# Fitting a helical minibinder to CutA

An isoleucine just inside the N-terminus of the target, the divalent-cation tolerance protein CutA from Gimesia, is where the aromatic and aliphatic side chains of a 72-residue minibinder converge. Nearby, the target's strands mix hydrophobic residues with glutamates.

Target sequence: MSIITTGHIFLKRPYEVANATALKQVLQEQGGELHGSSDERYWELIKHQLIITIKVQPITELLDQCQTELSLLGLAPDDVPEVITVEGLMESIDLCQSITDQLASSLAGVTGGAEHCH

Starting binder: NLLDELAKKKSEEELFQIIKSMYKGFIKRFKAAKSKEELLAIHKEAMKLFSEVRSPKAMRLMRRLLEELMNQ

Predicted structure:
């Protein structure tokens, strides 16, 4: 664990318009204030002074950070084209965990939870 | 990343005190923020500094800081 809370959702399919719609719906359902980039790959959620960043990136950008977690989950990087990263300071851990679990469920992704790789 | 570069130059204890000071500074700035725009700006700075760290030395010291904070 670190003073930064991070959850990863490993997607087994490319991030597409249907995935972006589902992701946005999950984030809108949290309440609070939601800001998204034009390509829908970067999001900021503000809820009760907690701030969460959500990023969608190719696995190739995150290999070093995710290698241990992928191994623990039994995932090969070749089978994970995209990763959603949910991040905040430690104060946001409950919200990060909740969003990470909901996104994994809604997008049929695999997650180790909202803590950083073991 | 600033902490990765500092890890090359500073002793472990010097780097730990720097990390601790930066983290406490961010917490004070969060508490003093007067607008959502300020909160977002402070958040982005903190994430850029702490979430992009690659140095095993800096990462270990961030874990040590968490342990210290949880024991207070």
């Amino acid at each position: 664990m670190s003073i930064i809370t991070t959850g990863h959702i490993f997607l087994k399919r490319p991030y597409e318009v249907a995935n972006a719609t589902a992701l946005k719906q999950v984030l809108q359902e949290q309440g609070g204030e939601l800001h998204g980039s034009s390509d829908e790959r970067y999001w900021e959620l503000i809820k009760h002074q907690l701030i969460i960043t959500i990023k969608v990136q190719p696995i190739t950008e995150l290999l070093d950070q995710c290698q241990t977690e992928l191994s623990l989950l039994g995932l090969a990087p070749d089978d994970v084209p995209e990763v959603i990263t949910v991040e905040g300071l430690m104060e946001s851990i409950d919200l990060c965990q909740s969003i990470t679990d909901q996104l994994a469920s809604s997008l049929a992704g695999v997650t180790g939870g909202a803590e950083h790789c073991h | 990343n600033l902490l990765d570069e500092l890890a090359k130059k500073k002793s472990e204890e010097e780097l730990f005190q720097i990390i601790k000071s930066m983290y406490k500074g961010f917490i004070k700035r969060f508490k003093a923020a007067k607008s959502k725009e300020e909160l977002l700006a402070i958040h982005k700075e903190a994430m850029k500094l702490f979430s992009e760290v690659r140095s095993p030395k800096a990462m270990r010291l961030m874990r040590r800081l968490l342990e210290e904070l949880m024991n207070q």

All structures and effects here come from comparing computed models of the interface, and none is measured. Each variant is made from the current lead, initially the starting binder. Mutations always refer to the binder.

## K36E/L65F

Problem: Binder Lys36 forms a salt bridge with target Glu33, and Leu65 rests against target Ile3. What follows from reversing the charge and enlarging the leucine?

Solution: The pair is predicted to impair binding, and the binder cannot be placed reliably. Charge repulsion or crowding could be responsible, but their effects are not separable.

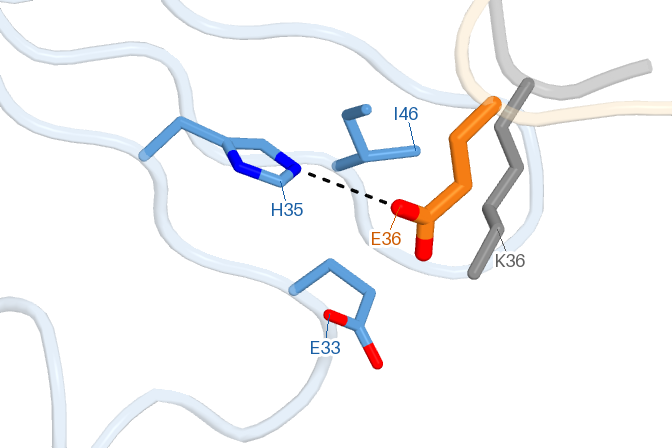
K36E near target Glu33, His35 and Ile46, with the old side chain gray, the new one orange and target residues blue. Throughout, dashed lines are the polar contacts of just the one model drawn; the description keeps to bonds found in a majority of the models.

## R54K/R63Q

Problem: The binder's loop residue Arg54 pairs with target Asp64, while Arg63 grazes target Met1. How do lysine and glutamine compare?

Solution: Predicted binding is about the same, so neither is kept. The salt bridge disappears and binder Met59 meets target His118, suggesting that the bridge is dispensable or its loss is offset.

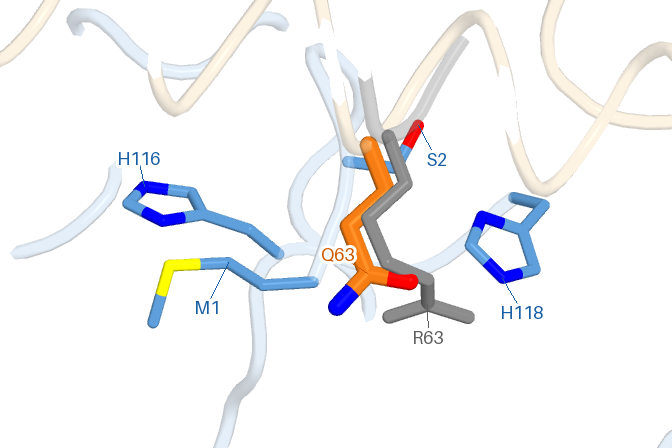
R63Q beside target Met1, Ser2 and His118.

## I27L

Problem: Ile27, in binder helix 2, lightly brushes target Leu89 and Glu91. Does moving its branch point matter?

Solution: Modelled binding hardly shifts, and isoleucine stays. Leucine only skims Glu91, as might suit a peripheral position, while binder Arg63 settles against target Met1.

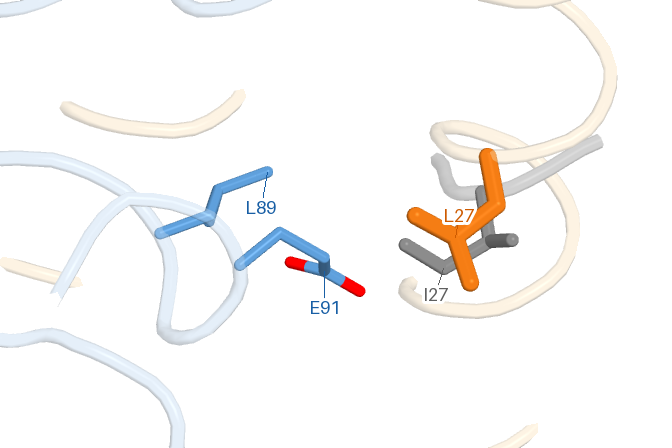
I27L near target Leu89 and Glu91.

## F50V

Problem: Phe50, in binder helix 3, lies against target Ile3 and Ile4. What does valine do here?

Solution: It is predicted to impair binding. No dependable model of the complex emerges, but valine is probably too small to cover these isoleucines as the ring does.

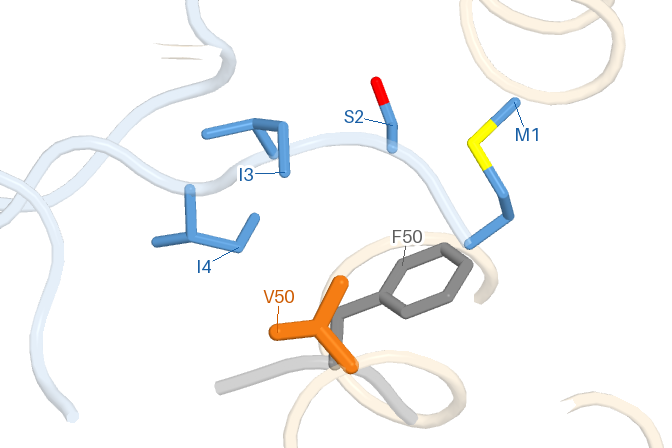
F50V beside target Ile3 and Ile4.

## Y23A

Problem: Binder Tyr23, in helix 2, contacts target Ile3 and hydrogen-bonds to target Glu91. How does alanine fare?

Solution: Impaired binding is predicted, and the binder's placement is uncertain. Alanine has neither ring nor hydroxyl, so it presumably forfeits both interactions.

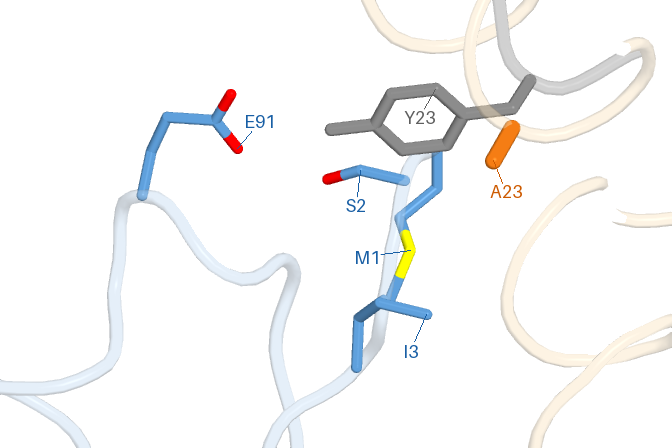
Y23A near target Ile3 and Glu91.

## L66A

Problem: Leu66, in binder helix 4, sits among target Met1, Ser2, Ile3 and Met90. What happens when it shrinks to alanine?

Solution: The mutation is predicted to improve binding greatly, and this variant becomes the current lead. Ala66 keeps the same partners, and binder Met70 now reaches Met90. A smaller side chain may let the helix settle more comfortably against the target's N-terminus.

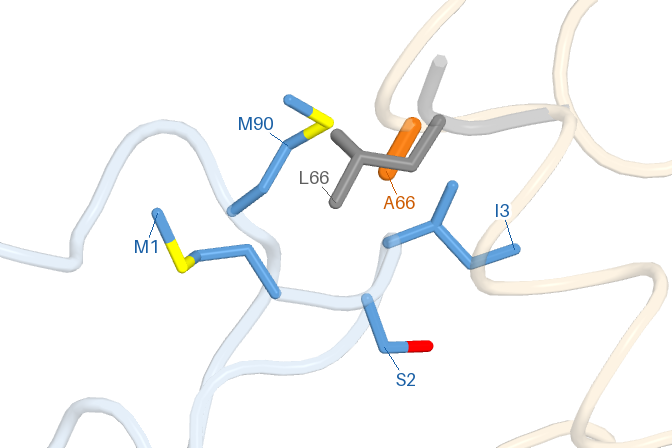
L66A among target Met1, Ser2, Ile3 and Met90.

## K44R

Problem: Binder Lys44, in helix 3, makes a salt bridge to Glu44 on a target strand. Does arginine behave differently?

Solution: Arginine is predicted to improve binding and is carried forward. It retains the bridge and also lies against the glutamate, while binder Leu40 gains target His35. The broad guanidinium group plausibly adds packing to charge pairing.

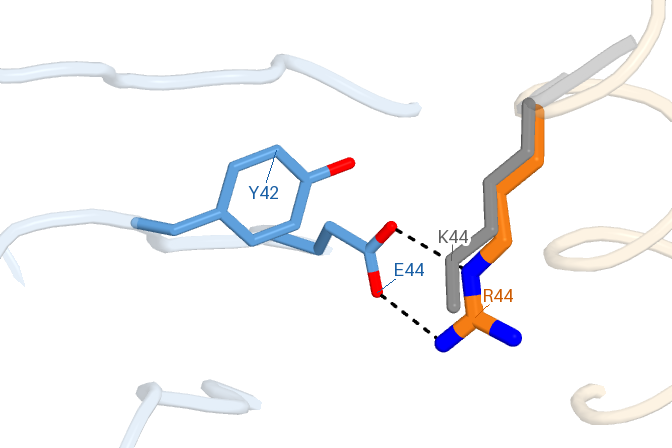
K44R beside target Tyr42 and Glu44.

## K36E/F50V

Problem: In the current lead, Lys36 pairs with target Glu33 and touches target Ile46, while Phe50 covers target Ile3 and Ile4. What do glutamate and valine do together?

Solution: They are predicted to impair binding severely. Binder Glu36 sits near the like-charged Glu33, Val50 meets the same isoleucines with less bulk, and binder Leu40 loses target His35. Repulsion and thinner packing probably both contribute, although only F50V has been tested alone.

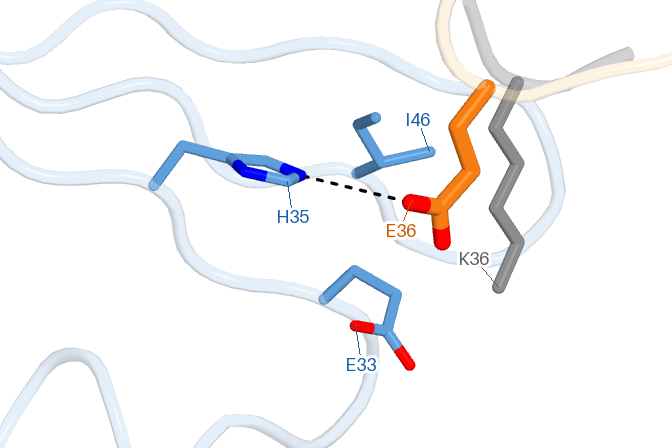
K36E near target Glu33, His35 and Ile46.

## R63A

Problem: Binder Arg63, in helix 4, now leans on target Ser2. What is the effect of trimming it to alanine?

Solution: Predicted binding is essentially unchanged, and arginine remains. Ala63 scarcely reaches target Met1 and Ser2, while binder Ser51 gains a hydrogen bond to target Glu87. The arginine's contact appears expendable.

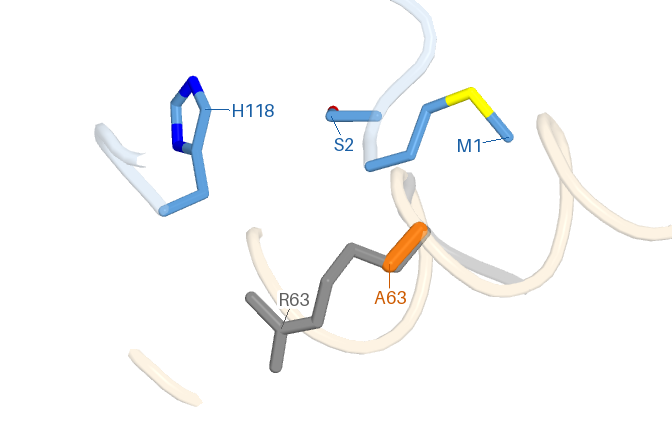
R63A near target Met1, Ser2 and His118.

## L39E/R63Y

Problem: Binder Leu39 grazes target Gln49 and Ile51, and Arg63 contacts target Ser2. How do glutamate and tyrosine fare in their places?

Solution: This combination is predicted to impair binding. Tyr63 spreads over target Met1, Ser2 and His118, but binder Phe30 shifts from target Leu89 to Ile51. Placing charged Glu39 beside nonpolar Ile51 may be costly, though neither mutation is isolated.

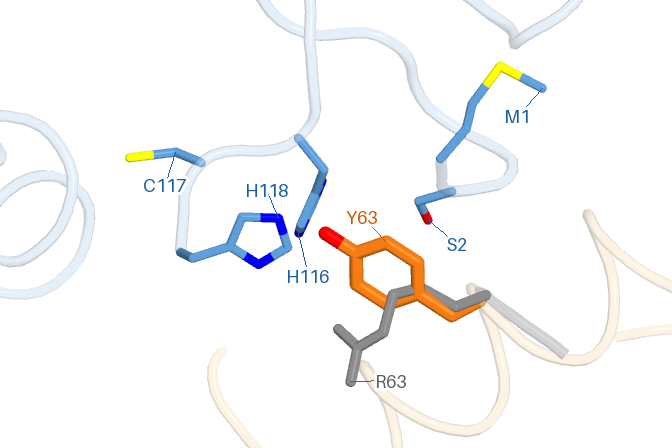
R63Y beside target Met1, Ser2 and His118.

## F30M/K36S

Problem: Binder Phe30 rests on target Leu89, and Lys36 bridges to target Glu33. What comes of a flexible methionine and a short serine?

Solution: Together they are predicted to improve binding, and both join the current lead. Met30 keeps Leu89, and Ser36 hydrogen-bonds to Glu33. Binder Leu39 now engages target Ile46 and Ile51, and binder Leu69 reaches target Met90. Reduced bulk may allow a closer fit, but the credit belongs to the pair.

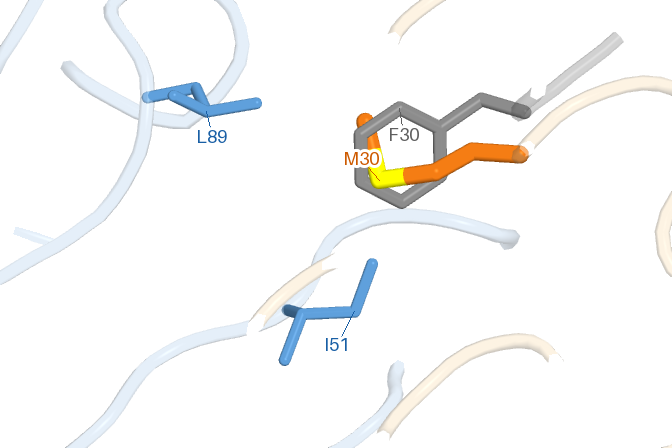
F30M near target Ile51 and Leu89.

## R44L

Problem: Binder Arg44 lies along target Glu44 in a salt bridge. What if nonpolar leucine replaces it?

Solution: Leucine is predicted to impair binding. It makes only glancing contact with target Tyr42, Glu44 and Thr53, so the lost charge pairing and reach are likely causes.

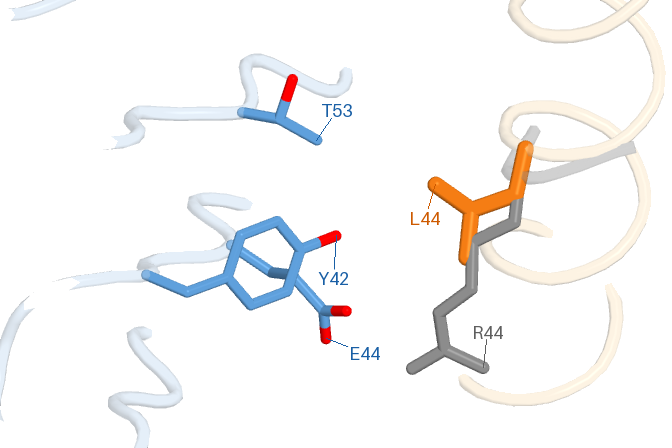
R44L near target Tyr42, Glu44 and Thr53.

## R44E

Problem: How does glutamate compare with that same binder arginine, the partner of target Glu44?

Solution: Here too the prediction is impaired binding. The new side chain finds no stable partner, and binder Leu40 loses target His35. An acid cannot restore the bridge and is probably repelled.

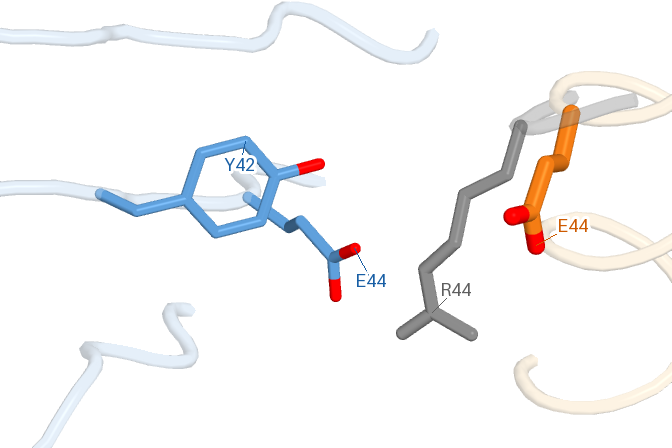
R44E near target Tyr42 and Glu44.

## I27L alongside Met30

Problem: Binder Ile27 still skims target Leu89 and Glu91, now with Met30 a helical turn away. What does leucine do in this setting?

Solution: Computed binding stays level, and the mutation is left out. Leucine makes the same faint contacts, again suggesting a position at the rim.

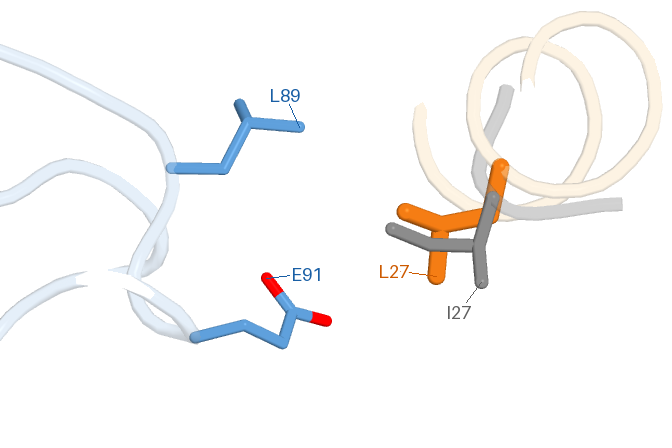
I27L beside target Leu89 and Glu91.

## Y23E/H43F

Problem: Binder Tyr23 engages target Ile3 and Glu91, while His43 lies against target Ile51. What results from glutamate and phenylalanine, respectively?

Solution: The variant is predicted to impair binding sharply. Phe43 touches target Ile51, Thr53, Gly88 and Leu89, but Glu23 gives up the tyrosine's interactions and brings negative charge close to Glu91. That likely hurts, in keeping with Y23A, although Phe43 may share the blame.

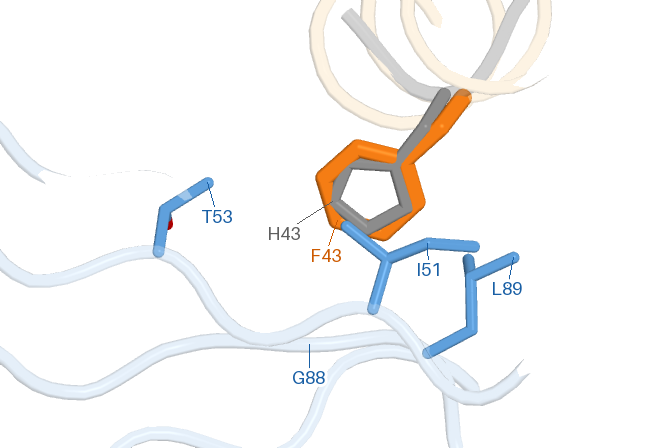
H43F among target Ile51, Thr53, Gly88 and Leu89.

## M70V

Problem: Met70, near the binder's C-terminus, touches target Met1 and Met90. How does the shorter valine compare?

Solution: Little change in binding is predicted, so methionine stays. Val70 retains only Met1, perhaps without penalty because binder Ala66 and Leu69 already cover Met90.

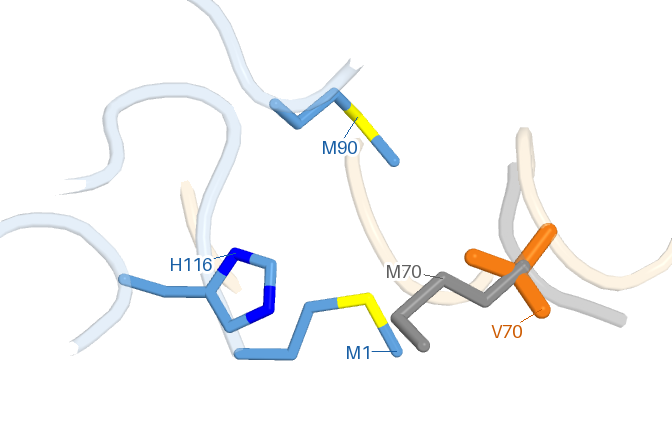
M70V near target Met1, Met90 and His116.

## What CutA wants from a binder

The best design carries F30M/K36S/K44R/L66A and is predicted to bind far better than the start.

Final binder: NLLDELAKKKSEEELFQIIKSMYKGFIKRMKAAKSSEELLAIHREAMKLFSEVRSPKAMRLMRRLAEELMNQ

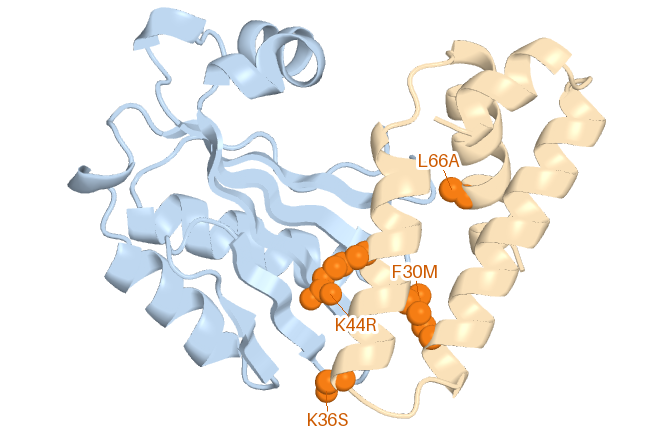
The final complex, with the target pale blue, the binder pale orange and side chains that differ from the start as orange spheres.

The predictions favor a hydrophobic cluster around target Ile3, built from binder Tyr23, Phe50, Met62 and Leu65, with a small alanine at position 66. Along the target's strands, binder Met30 and Met47 cover target Leu89, while binder Leu39, Leu40 and His43 cover the patch around target Ile46 and Ile51.

The target's glutamates are best matched, in these models, by hydrogen-bond donors or positive charge: binder Tyr23 for Glu91, Arg44 for Glu44, and Ser36, tested only with Met30, for Glu33. Binder positions 27, 54, 63 and 70 look more tolerant. The predictions argue against shrinking the aromatics at 23 and 50, removing the positive charge at 44, or placing acids opposite the target's glutamates.